# Editing an antibody Fv against a DUF2653 protein

The target is a DUF2653 domain-containing protein from Bacilli.

Target sequence: MEKLTLLEQDLINAVCLFHAKFKNTAPEDVEVELMYDDVAGYSAEAFYNGQLDVYNSVNFIMALRLYIDEQLGRDSMSARISLAIDDEEGMIAHVEF

Starting Fv, numbered sequentially along each chain: VH: EVQLVQSGAEVKKPGSSVKVSCKASGYTNNVYFIHWVRQAPGQGLEWIGEIFVYWADTKYNQKFKDRATLTVDKSTSTAYMELSSLRSEDTAVYYCARSLPPSNDSGFDVWGQGTLVTVSS VL: DIQMTQSPSSVSASVGDRVTITCKASQSIGDELAWYQQKPGKSPKLLIYKAGNRGSGVPSRFSDSGSGTDFTLTISSLQPEDFATYFCQQYYDDTWTFGGGTKVEIK

Backbone model:
Amino acid sequence: MEKLTLLEQDLINAVCLFHAKFKNTAPEDVEVELMYDDVAGYSAEAFYNGQLDVYNSVNFIMALRLYIDEQLGRDSMSARISLAIDDEEGMIAHVEF
Amino acid sequence: EVQLVQSGAEVKKPGSSVKVSCKASGYTNNVYFIHWVRQAPGQGLEWIGEIFVYWADTKYNQKFKDRATLTVDKSTSTAYMELSSLRSEDTAVYYCARSLPPSNDSGFDVWGQGTLVTVSS
Amino acid sequence: DIQMTQSPSSVSASVGDRVTITCKASQSIGDELAWYQQKPGKSPKLLIYKAGNRGSGVPSRFSDSGSGTDFTLTISSLQPEDFATYFCQQYYDDTWTFGGGTKVEIK
């Protein structure tokens, strides 16, 4: 079993890249805030061109899977992804292949 | 211009299967959902299921999950809906439609022209 | 599943009339509702989504209001091309439930 940890900036980059894909824009133009709520769970907000879009847990994981496929060259569909809050690193993702 | 073009009308006998195609054009990437929706004559719209084209992830309306199979061929940008064990009440126009992620961001913004499936003896 | 109840099932109206169609969800769906127009023999067309966002090329005479469970589509001045059936759809959860439709007919 191979393990990988995505750090907070990796998670932010993943959502930026994902959002830019269908907004026909550069990832640099997208601002992302990572969110956690005891009821709603993990989410992200993407801000672009005066519009805020919410990535709930399902869509947030989808963005991470695309990042793993395209940026890391790995098969994300064979991976188990779990989000966590780390005391030192902030929000992270554990990826197990 | 983004378009969805569906295969032609089908006449089927009860107990058989039908496979309807939905070819996408005008897209720059595979990051979108294809949904399948049907409309019986004089009736409303009924969601069958969805497929996320990039990974071919599927989700089904529980009513159809034992009979419907959604697939995609990314090389031809074509989605398919197969419905098995057909009954007369499956007679309907079957539509494909697109949505974009995040799934709570827009409704179905592009629709195919529809495919009439008639199930009769 | 979240049930979507539309009313009325049909309305007879004249060109220039103000037409109001309602949609009620069986539970709160926030603002995650879409409206579609369907003309006879045609596929549905997205009109409005996420409360006030218009689809491509949709005239400003179409507007919506509401949140939670009660939603309204308004056509401020009915035009000849607006005679059609209108559907609401929730996309709050992954069941994508449609309302039963409202047919707008010539009086």

Every structure and every effect on binding described here comes from computation, not experiment.

## Round 1

Q: Is the variant with heavy-chain V31W, W55E and D57V predicted to bind better than, worse than or the same as the starting design, our first reference?

A: Far worse, with no reliable pose. In the reference, heavy-chain V31 rests against target F18, K21 and L66, while heavy-chain D57 grazes target M77. Heavy-chain W55 covers target M62, R65 and M77 and hydrogen-bonds to target D69. Glutamate may repel D69, and the new tryptophan may crowd its site, but the effects cannot be separated.

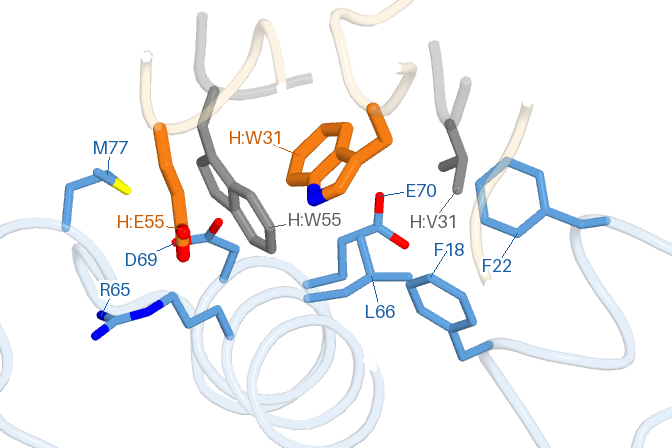
Heavy-chain V31W and W55E near target F18, R65, L66 and D69, with old side chains gray, new ones orange and target residues blue. Throughout, dashed lines are the polar contacts of just the one model drawn; some don't hold up in repeat predictions, and the text doesn't count them.

## Round 2

Q: Is predicted binding gained or reduced with heavy-chain F52R and D105R?

A: Greatly reduced. Heavy-chain D105 sits near the like-charged target D53, so reversing its charge looks attractive. However, heavy-chain F52 lies against target M62, a nonpolar neighbor that probably suits arginine poorly. Without a trustworthy pose, neither edit can be judged alone.

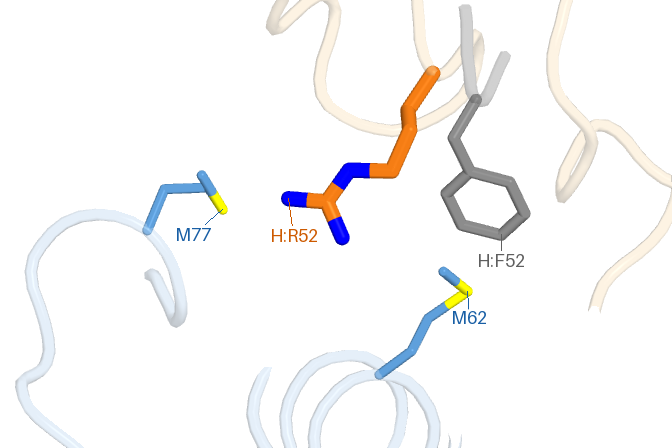
Heavy-chain F52R beside target M62 and M77.

## Round 3

Q: Is the variant with heavy-chain Y54G and N104S predicted to be the better binder?

A: No, it is predicted far worse, and its placement is uncertain. Heavy-chain Y54 lies along target L66, D69 and E70, hydrogen-bonding to E70, whereas heavy-chain N104 has no consistent contact. Glycine is thus the likelier cause, removing a side chain and perhaps loosening CDR-H2.

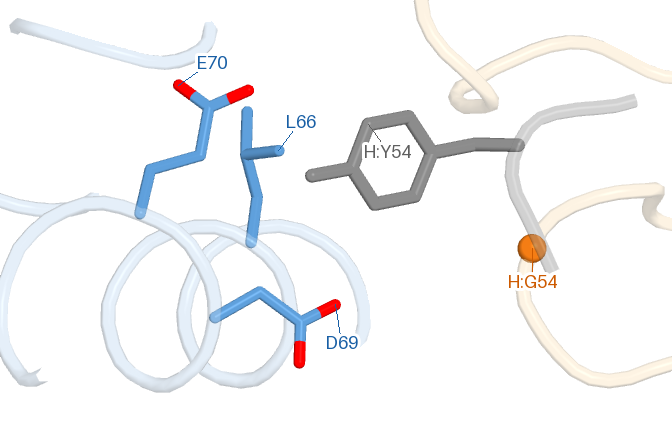
Heavy-chain Y54G beside target L66, D69 and E70.

## Round 4

Q: Would heavy-chain W55K be preferred over the reference for engaging the target?

A: No, the reference is predicted to bind far better. Lysine could in principle pair with target D69, but no convincing pose emerges. This lone edit suggests that a flexible, charged chain cannot replace a broad ring against target M62, R65 and M77.

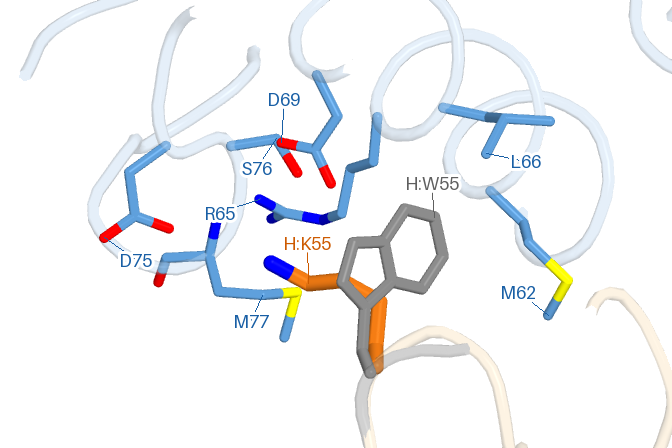
Heavy-chain W55K, overlaid on the reference pose, near target M62, R65, D69 and M77.

## Round 5

Q: With heavy-chain N29S and Y54R, is predicted binding better, worse or the same?

A: Better, and both edits enter the reference. Heavy-chain R54 trades tyrosine's packing and hydrogen bond for salt bridges to target D69 and E70, adjacent acids on a helix. Heavy-chain S29 gives up a hydrogen bond to the backbone of target K21 and only brushes that residue. Elsewhere, heavy-chain N104 gains a hydrogen bond to the backbone of target V54, and light-chain K50 pairs with target D53.

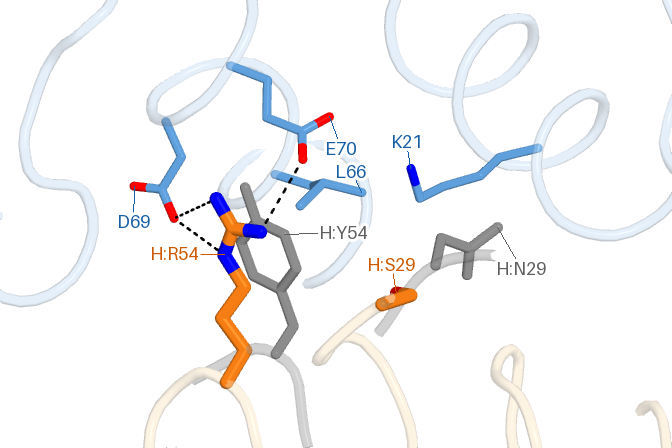
Heavy-chain Y54R and N29S with target K21, L66, D69 and E70.

## Round 6

Q: Is modelled binding gained or reduced with heavy-chain R54Y?

A: Reduced. Tyrosine leans on target L66 and D69, but the salt bridges to target D69 and E70 disappear. Because heavy-chain S29 stays, this reversal points to arginine as the useful edit in round 5.

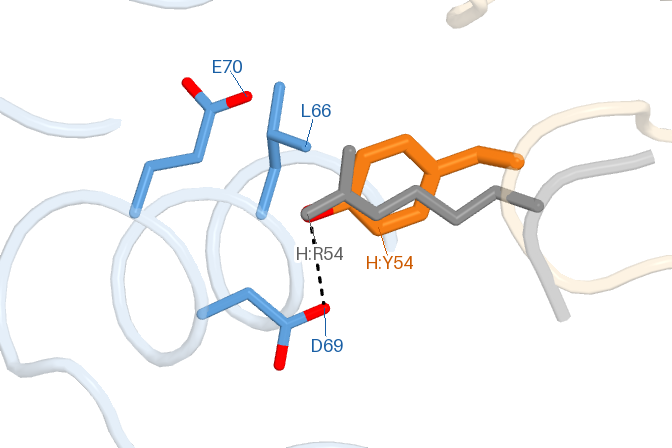
Heavy-chain R54Y beside target L66, D69 and E70.

## Round 7

Q: Is the heavy-chain F33W variant predicted to be the better binder?

A: Yes, predicted better, and it becomes the reference. Either ring at this CDR-H1 position touches target M62, so that contact alone does not explain the gain. The larger ring may help its neighbors settle: heavy-chain W55 now hydrogen-bonds to target S76, heavy-chain D57 forms a salt bridge with target R65, and heavy-chain P102 reaches target F18. Heavy-chain L100, however, loses touch with target F22.

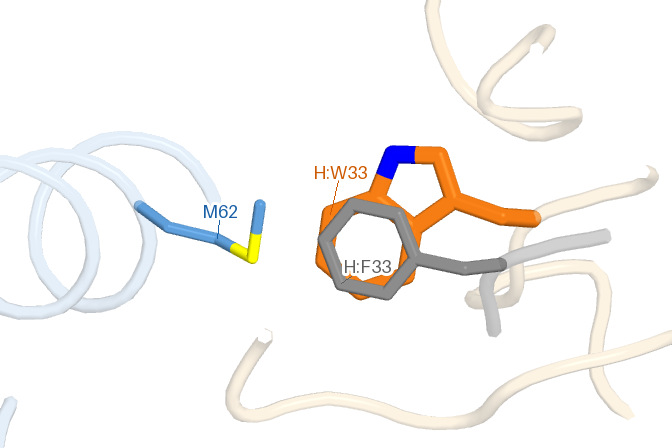
Heavy-chain F33W beside target M62.

## Round 8

Q: Would the variant with heavy-chain W55S and P102D be preferred over the reference?

A: No, the reference is expected to bind far better, and the variant cannot be placed reliably. Serine is too small to span target M62, R65, L66 and M77 as heavy-chain W55 does. Aspartate puts a charge where heavy-chain P102 meets target F18, Y55 and N59, and may relax CDR-H3. Either could be costly.

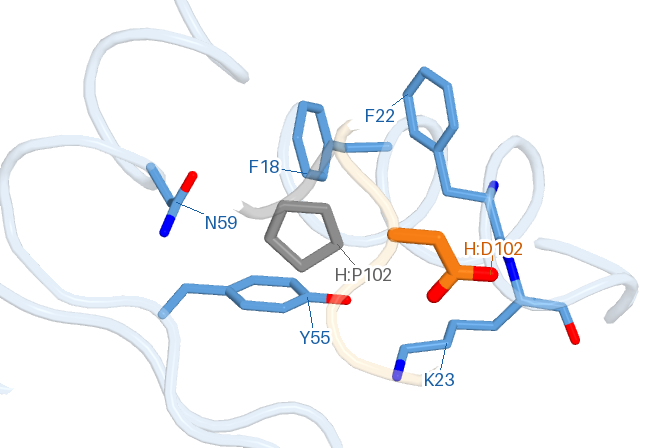
Heavy-chain P102D, overlaid on the reference pose, near target F18, Y55 and N59.

## Round 9

Q: With heavy-chain W33 in place, is heavy-chain R54Y predicted to be better, worse or the same?

A: Far worse. Tyrosine contacts target L66, D69 and E70 and hydrogen-bonds to E70, apparently a poor exchange for arginine's salt bridges. The links from heavy-chain W55 to target S76 and from heavy-chain D57 to target R65 also vanish, suggesting that arginine helps position CDR-H2.

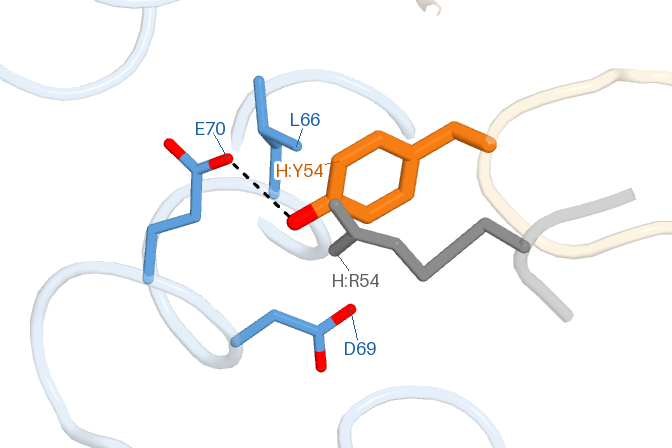
Heavy-chain R54Y with target L66, D69 and E70.

## Round 10

Q: Is predicted binding gained or reduced with heavy-chain V31L and R54Y plus light-chain R54L?

A: Reduced. Heavy-chain L31 keeps valine's contacts with target K21, F22 and L66, and light-chain position 54 has no lasting contact before or after. Heavy-chain Y54 again forfeits the salt bridges to target D69 and E70, the likeliest cause given the earlier reversals.

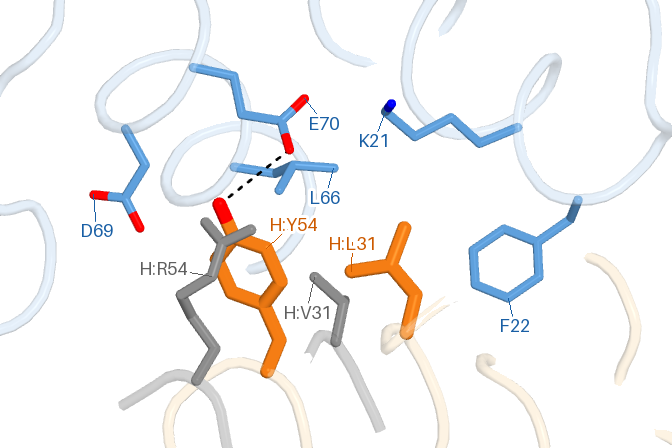
Heavy-chain V31L and R54Y near target K21, F22, L66, D69 and E70.

## Round 11

Q: Is the variant with heavy-chain V31L, R54Y and S106Y predicted to be the better binder?

A: No, predicted worse. Heavy-chain L31 adds contact with target F18, and heavy-chain Y106 hydrogen-bonds to target Q51 and D53, where serine had no steady partner. These additions seem not to repay the loss of heavy-chain R54's salt bridges, and their own worth remains unknown.

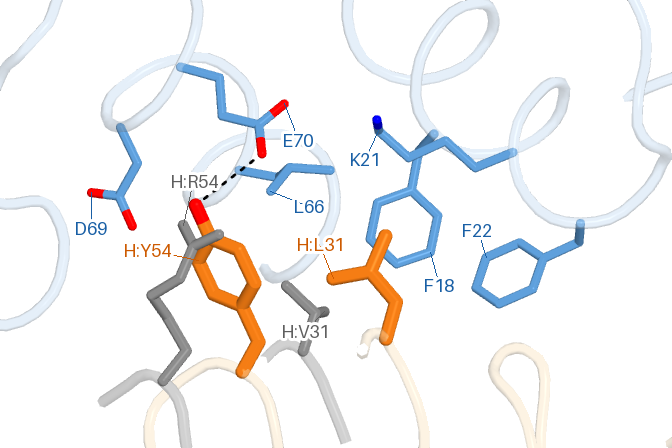
Heavy-chain V31L and R54Y near target F18, F22, L66, D69 and E70.

## Round 12

Q: Would heavy-chain W33I, W55L and P101I together be preferred over the reference?

A: No, the reference is computed to bind far better, and the variant lacks a dependable pose. All three original residues touch target M62, and heavy-chain P101 also meets target F18 and F22. The replacements are nonpolar too, so hydrophobicity alone appears insufficient, and ring shape may matter.

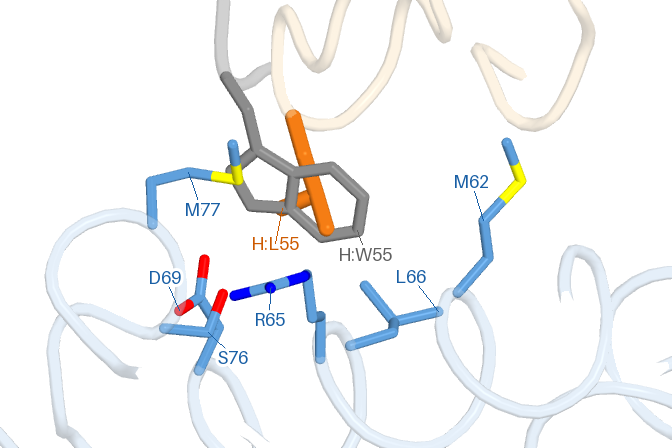
Heavy-chain W55L among target M62, R65, L66 and M77.

## Round 13

Q: With heavy-chain V31L and W55F plus light-chain D94V, is predicted binding better, worse or the same?

A: Better, and all three edits join the reference. Heavy-chain F55 loses tryptophan's hydrogen bonds and its contact with target M62, but keeps a ring against target R65, L66 and M77. Heavy-chain L31 holds target F22 and L66 while leaving K21. Light-chain V94 gains a nonpolar contact with target V58, where aspartate had no regular partner. Heavy-chain W33 also reaches target V58 and hydrogen-bonds to target N59. No single edit can take the credit.

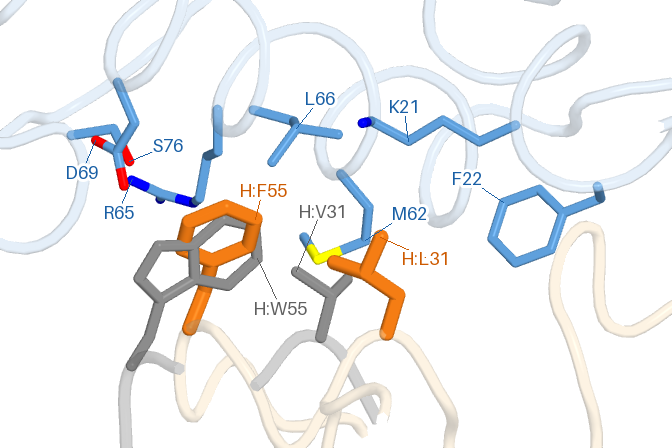
Heavy-chain W55F and V31L near target F22, M62, R65 and L66.

## Round 14

Q: Is computed binding gained or reduced with heavy-chain F55I and N104A?

A: Greatly reduced, leaving the pose unresolved. Branched isoleucine replaces the flat ring lying against target R65, L66 and M77, while alanine removes the asparagine that hydrogen-bonds to the backbone of target V54. This fits an aromatic preference at heavy-chain position 55, though either edit could contribute.

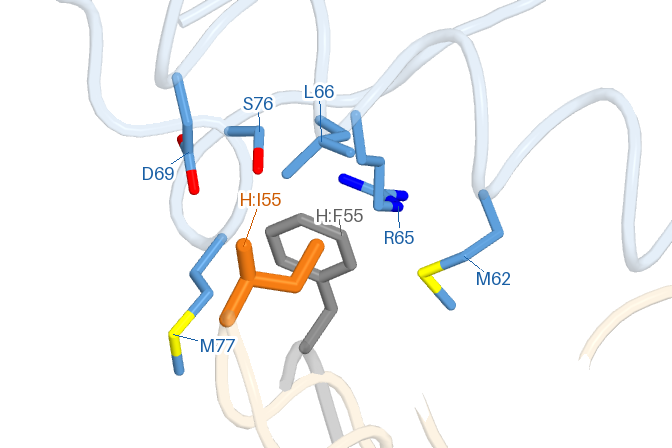
Heavy-chain F55I among target M62, R65, L66 and M77.

## Round 15

Q: Is heavy-chain R54Y predicted to give the better binder in this newer reference?

A: No, predicted far worse. Tyrosine touches target L66 and hydrogen-bonds to target D69, but arginine's salt bridges go and the pose shifts. Heavy-chain W33 loses its bond to target N59, and heavy-chain D57 its salt bridge to target R65. Positive charge again seems to anchor the surrounding contacts.

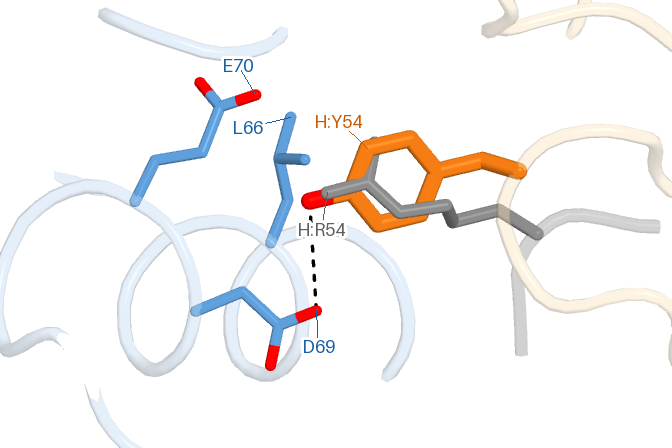
Heavy-chain R54Y next to target L66, D69 and E70.

## Round 16

Q: Would the variant with heavy-chain D57Y and D105N be preferred over the reference?

A: No, the reference is predicted to bind better. Heavy-chain Y57 rests on target V58 and M62 but sacrifices the salt bridge to target R65. Heavy-chain N105 turns a like-charge encounter with target D53 into a hydrogen bond, yet light-chain K50 loses its salt bridge to that residue. The lost charge pairs may outweigh the gains.

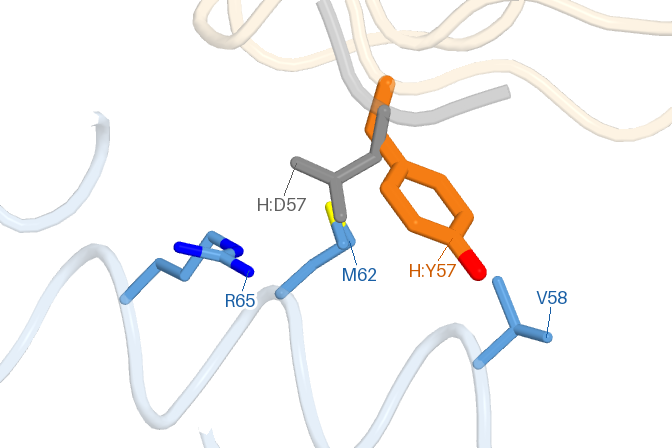
Heavy-chain D57Y beside target V58, M62 and R65.

## What this target wants from a binder

The best design comes from round 13 and is predicted to bind far better than the start. It carries heavy-chain N29S, V31L, F33W, Y54R and W55F, plus light-chain D94V.

Final sequence: VH: EVQLVQSGAEVKKPGSSVKVSCKASGYTSNLYWIHWVRQAPGQGLEWIGEIFVRFADTKYNQKFKDRATLTVDKSTSTAYMELSSLRSEDTAVYYCARSLPPSNDSGFDVWGQGTLVTVSS VL: DIQMTQSPSSVSASVGDRVTITCKASQSIGDELAWYQQKPGKSPKLLIYKAGNRGSGVPSRFSDSGSGTDFTLTISSLQPEDFATYFCQQYYDVTWTFGGGTKVEIK

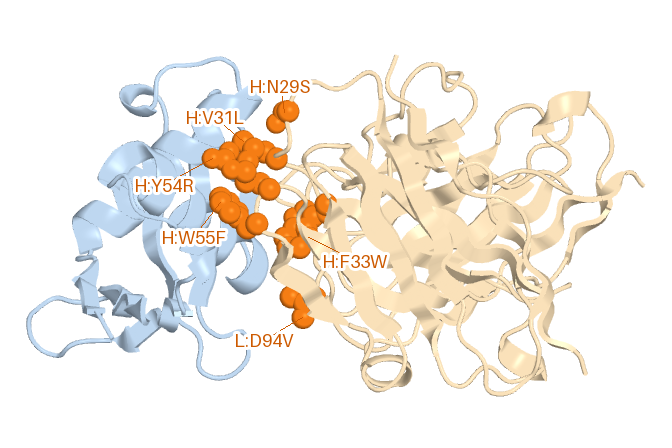
The final complex, with the target pale blue, the binder pale orange and side chains that differ from the start as orange spheres.

The predictions most clearly favor arginine at heavy-chain position 54, facing target D69 and E70. They also favor an aromatic ring at heavy-chain position 55, against target R65, L66 and M77, and tryptophan over phenylalanine at heavy-chain position 33, against target M62.

Other preferences rest on combined edits and modelled contacts, so they are less certain. Nonpolar heavy-chain L31, F52 and P101 and light-chain V94 together cover target F18, F22, V58, M62 and L66, with heavy-chain P102 against target Y55. Polar heavy-chain S103 and N104 hydrogen-bond to target N59 and the backbone of target V54, respectively. Heavy-chain D57 pairs with target R65, and light-chain K50 with target D53.

The predictions disfavor tyrosine or glycine at heavy-chain position 54 and every nonaromatic residue tried at position 55 of that chain. More tentatively, they disfavor charges at heavy-chain positions 52 and 102, and trading a salt bridge for extra packing.